# Substitutions in a minibinder against UPF0235 protein EBS31_08740

The target is the Burkholderiaceae UPF0235 protein EBS31_08740.

Target sequence: MQATGLPIWAVFDEKRSVLKLAIYCQPGAKQTQIQGLHDGRLKIRLMAAPVDGAANDALLDFLAKRCGLVRQTITIKSGQQSRQKILEINSCNVAMLPNLIAALMP

Starting binder sequence: SYQEFIKEMERLQKEVIRGPKKGLTKEEKEIFQELLDYFAFLLNLYKEEVKKNGKGSAAVANALLTVLKKLLRYVN

All structures and binding outcomes here are computed predictions, not measurements.

## 1. Y38L

The Y38L variant's predicted engagement with the target fades sharply. In the starting design, binder Y38 on helix 2 lies against target G5, I101, A102 and M105 and hydrogen-bonds to the P98 backbone. The variant has no reliable modelled placement, perhaps because leucine cannot span this nonpolar patch.

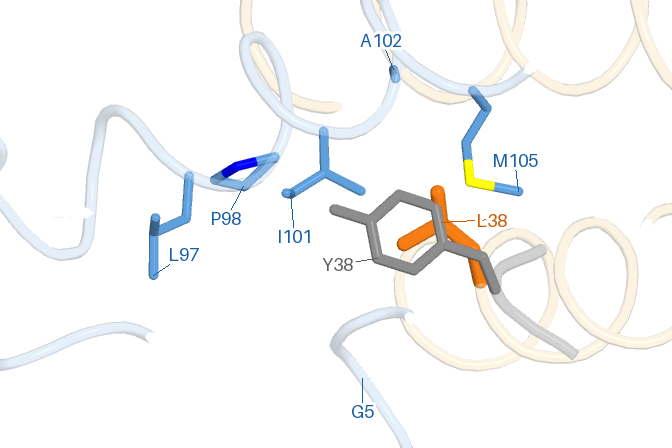
Y38L, with the old side chain gray, the new one orange, and target residues including P98, I101 and M105 blue. Dashes in these pictures mark polar contacts in a single prediction; the description keeps to bonds found in a majority of the models.

## 2. A63L

The predicted effect of A63L is greatly reduced engagement relative to the running best. Binder A63 on helix 3 touches target P98, and its backbone hydrogen-bonds to target N99. The variant cannot be placed confidently, suggesting that this close approach leaves no room for leucine.

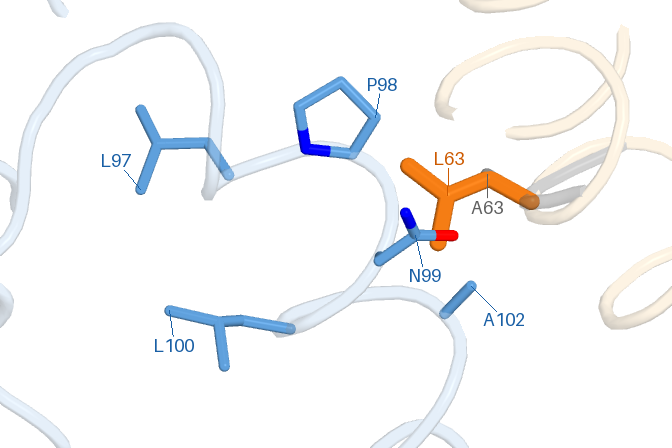
A63L overlaid on the earlier pose, near target P98, N99 and A102.

## 3. L35M

The binder bearing L35M is predicted to engage far less tightly than the running best. Both side chains reach target M105 from helix 2, but binder I31 loses target L37 and binder V60 loses target P98. Leucine's branched shape may help seat both helices.

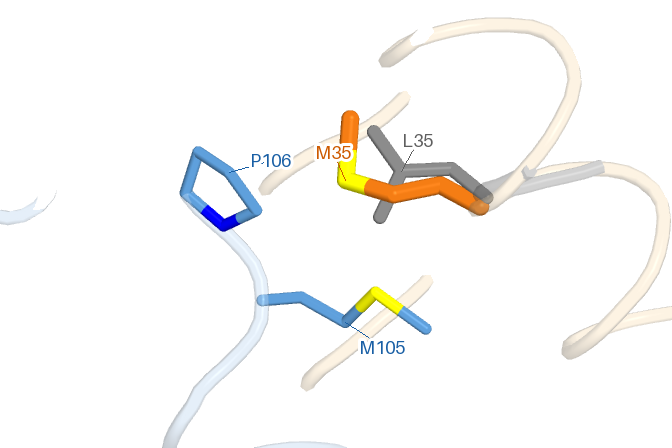
L35M beside target M105 and P106.

## 4. K70M

Taken alone, K70M is expected to weaken binding greatly. Despite the nearby positive charge of target R66, binder K70 on helix 3 hydrogen-bonds to the target backbone at A102, A103 and M105, and rests against M105. Methionine cannot donate these bonds, which may explain the variant's uncertain placement.

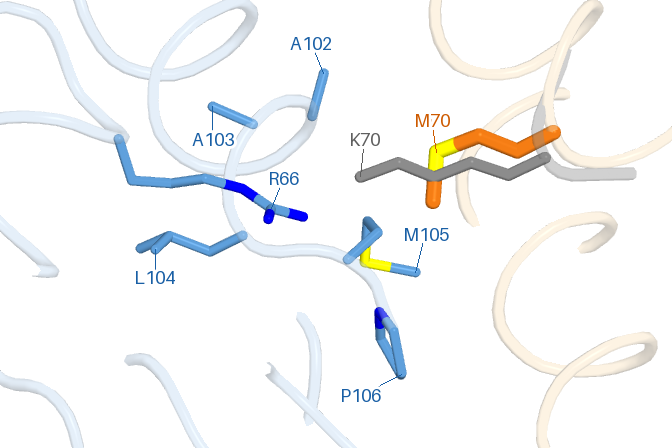
K70M with target R66, A102, A103 and M105.

## 5. Y38R

Swapping in Y38R yields a much weaker predicted binder, with no dependable pose. Arginine can donate hydrogen bonds, but its flexible, charged side chain is probably a poor replacement for a ring against target I101, A102 and M105.

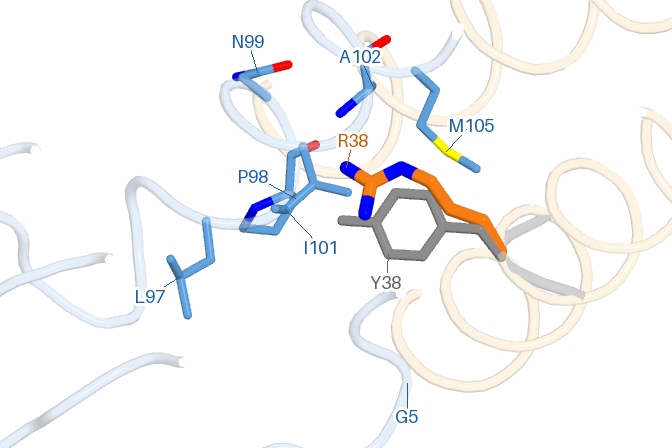
Y38R overlaid on the earlier pose, near target I101, A102 and M105.

## 6. L35N

Predicted binding deteriorates severely after L35N, and the complex becomes uncertain. The shorter, polar asparagine presumably cannot maintain leucine's hydrophobic contact with target M105.

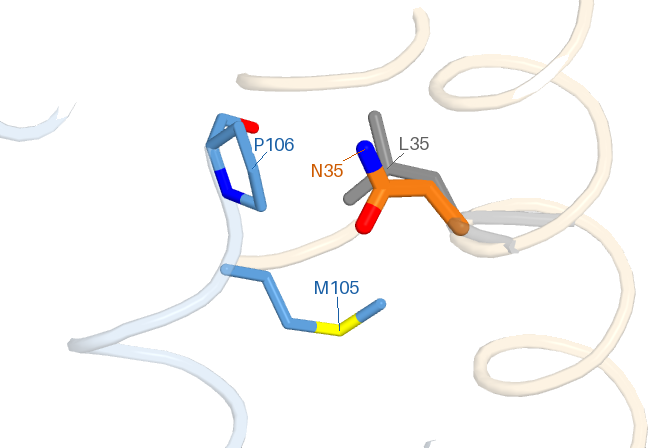
L35N overlaid on the earlier pose, beside target M105 and P106.

## 7. L35F

The L35F variant's modelled engagement falls steeply, leaving no trustworthy pose. Phenylalanine is hydrophobic but bulkier than leucine. Together with the methionine and asparagine results, this suggests that the site beside target M105 selects for shape as well as nonpolar character.

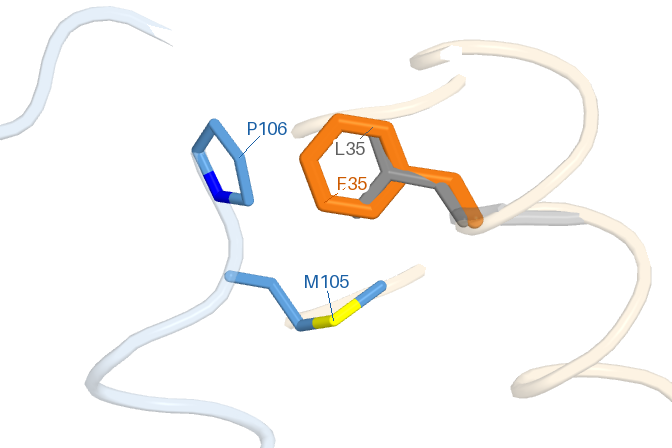
L35F beside target M105 and P106.

## 8. A63G

The computed effect of A63G is reduced engagement relative to the running best. Glycine keeps the backbone bond to target N99 but gives up the contact with P98. Binder E27 also loses its salt bridge to target K43, and binder E34 parts from target P7 and L37. Alanine's methyl group appears to fill a small space and steady the interface.

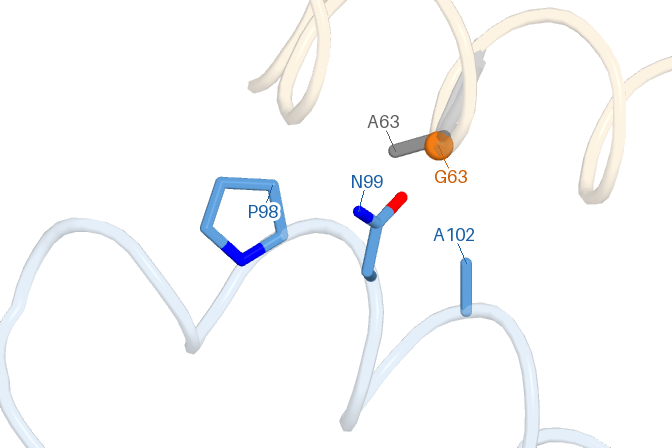
A63G with target P98, N99 and A102.

## 9. A59S

The binder bearing A59S is predicted to engage about as tightly as the running best. This helix 3 residue bonds to target N99 through its backbone, which serine preserves without adding contacts. The starting design remains the running best.

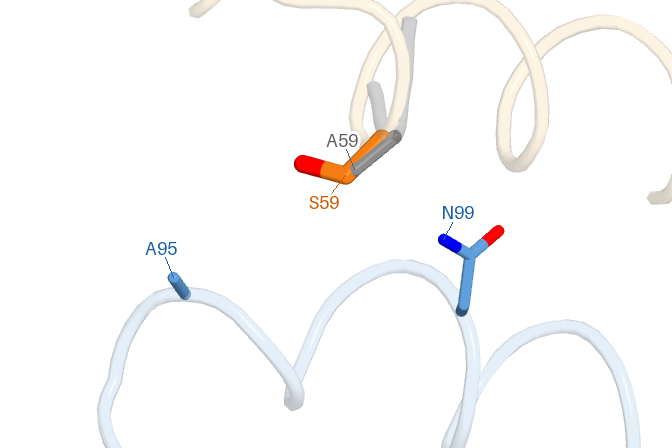
A59S near target A95 and N99.

## 10. E34S

On its own, E34S is expected to tighten binding. Binder E34 on helix 2 contacts target P7, W9, L37 and M105 and hydrogen-bonds to W9, whereas serine only grazes M105. The salt bridge from binder E27 to target K43 also disappears.

These losses do not explain the gain, although removing a charge from largely nonpolar surroundings may lower the cost of shedding water. E34S is carried forward into the new running best.

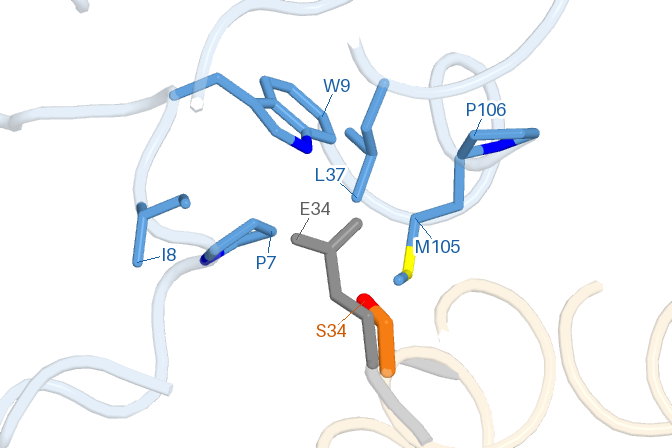
E34S with target P7, W9, L37 and M105.

## 11. Y38N

Introducing Y38N produces a far weaker predicted binder that cannot be positioned reliably. In the running best, binder Y38 still covers target I101, A102 and M105 and bonds to the P98 backbone. Asparagine is probably too small and polar for that surface.

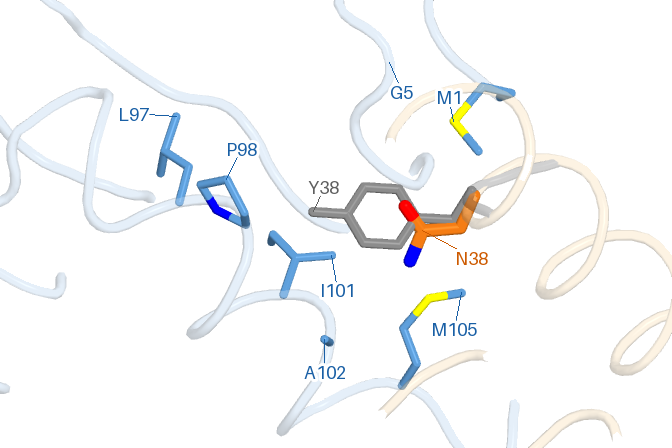
Y38N overlaid on the earlier pose, near target P98, I101, A102 and M105.

## 12. K70Y

Computed binding worsens greatly after K70Y, and no convincing pose emerges. A hydroxyl on a rigid ring seems unable to replace lysine's ammonium group, which can bond to several target backbone carbonyls at once.

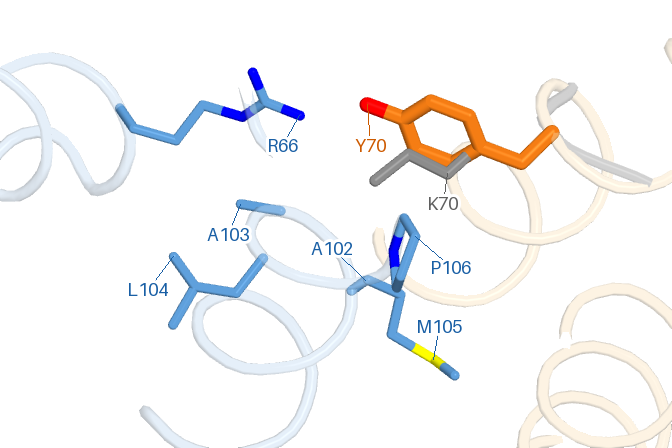
K70Y overlaid on the earlier pose, near target R66, A102, A103 and M105.

## 13. A63F

The A63F variant's predicted engagement drops sharply, and its placement is uncertain. Like leucine, phenylalanine probably overfills the space where alanine meets target P98 and N99.

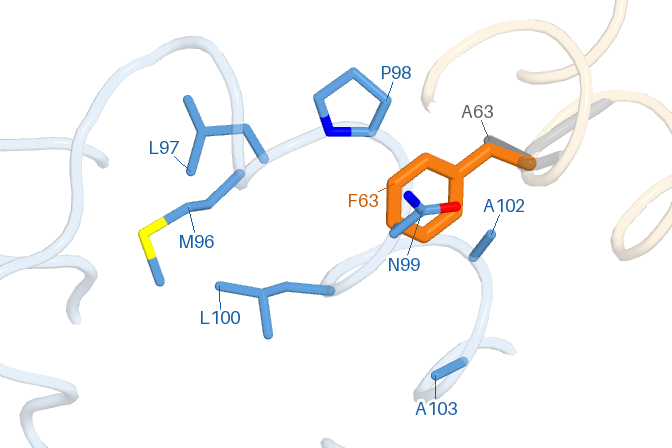
A63F overlaid on the earlier pose, near target P98, N99 and A102.

## 14. Y38F

Y38F leaves modelled engagement comparable to that of the running best. Phenylalanine retains the contacts with target I101, A102 and M105 but loses the bond to P98, and binder R73 loses its bond to the target P106 backbone. Set against leucine, arginine and asparagine, this suggests that the ring matters much more than the hydroxyl. Y38 is kept.

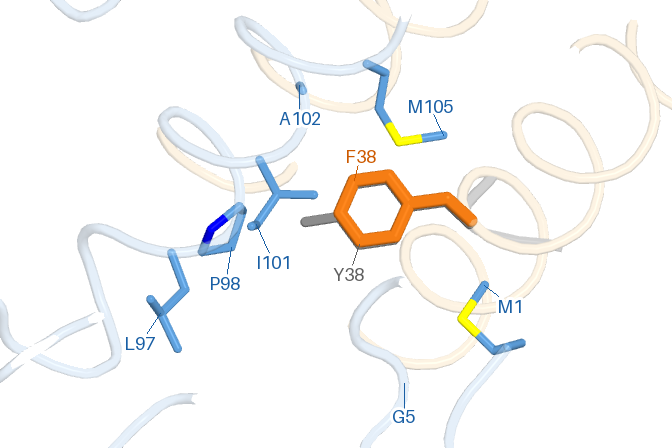
Y38F with target P98, I101, A102 and M105.

## 15. K70F

The binder bearing K70F is predicted to engage far less tightly than the running best, without a reliable pose. Phenylalanine offers no side-chain donor to the target backbone at A102, A103 and M105, reinforcing the inference that lysine's hydrogen bonds anchor this region.

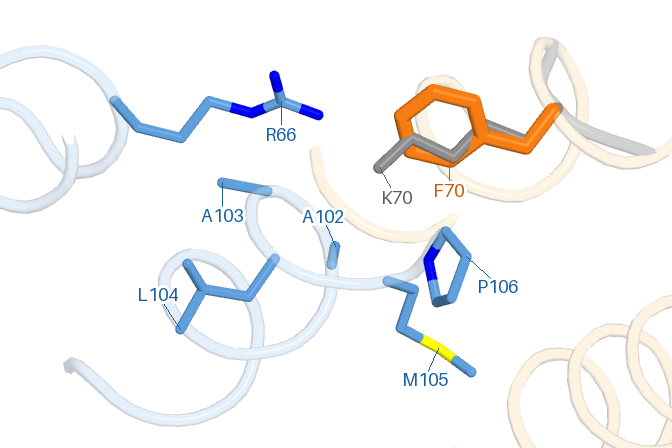
K70F overlaid on the earlier pose, near target R66, A102, A103 and M105.

## 16. I31L

Taken alone, I31L is expected to leave binding about the same. Binder I31 on helix 2 touches target P106 in the running best. Leucine also reaches target G36 and L37, while binder R73 loses its bond to the P106 backbone. These changes may offset each other, and I31 is kept.

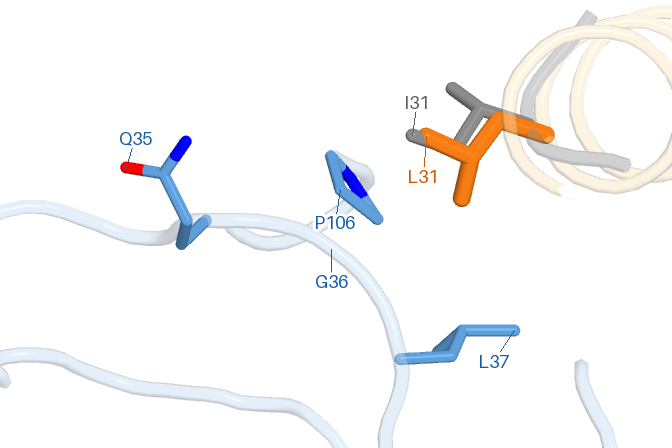
I31L with target G36, L37 and P106.

## 17. F41A

Swapping in F41A gives a stronger predicted binder. Binder F41 on helix 2 lies against target T4 and G5. Alanine keeps only G5, while binder Y38 gains a contact with target P7. Removing bulk may let this target loop settle closer to the tyrosine. F41A is carried forward.

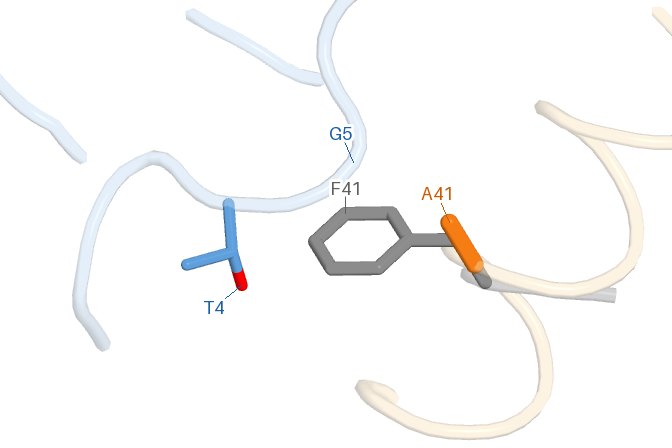
F41A beside target T4 and G5.

## Final design and target preferences

The best design combines E34S and F41A and is predicted to bind far better than the start, with a confidently modelled interface.

Final binder sequence: SYQEFIKEMERLQKEVIRGPKKGLTKEEKEIFQSLLDYFAALLNLYKEEVKKNGKGSAAVANALLTVLKKLLRYVN

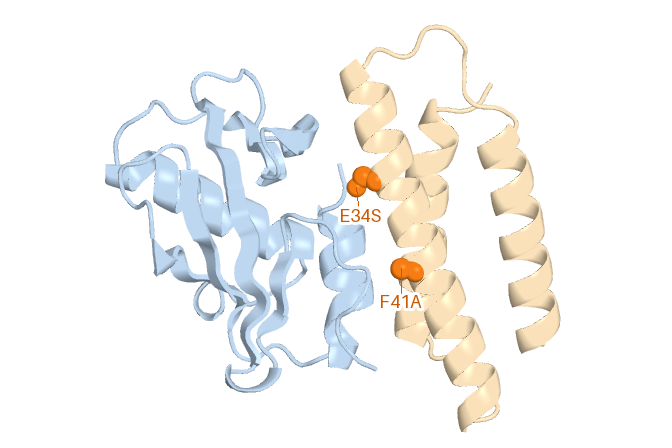
The final complex, with the target pale blue, the binder pale orange, and the E34S and F41A side chains as orange spheres.

The predictions favor a binder whose helices 2 and 3 fit closely against the target from P98 to M105. Four binder positions appear to carry the interface. Position 38 needs an aromatic ring, tyrosine or phenylalanine, over target I101, A102 and M105. Position 35 favors leucine against target M105, and position 63 favors alanine against target P98. Position 70 favors lysine bonding to the target backbone, even with target R66 nearby.

Smaller side chains are favored at two other binder positions, serine at 34 and alanine at 41, although each makes fewer contacts than the residue it replaces. Leucine at 31 and serine at 59 are tolerated without clear benefit. The predictions argue against removing the ring at 38, changing the shape or polarity at 35, enlarging or deleting the methyl group at 63, and placing a hydrophobic or aromatic residue at 70.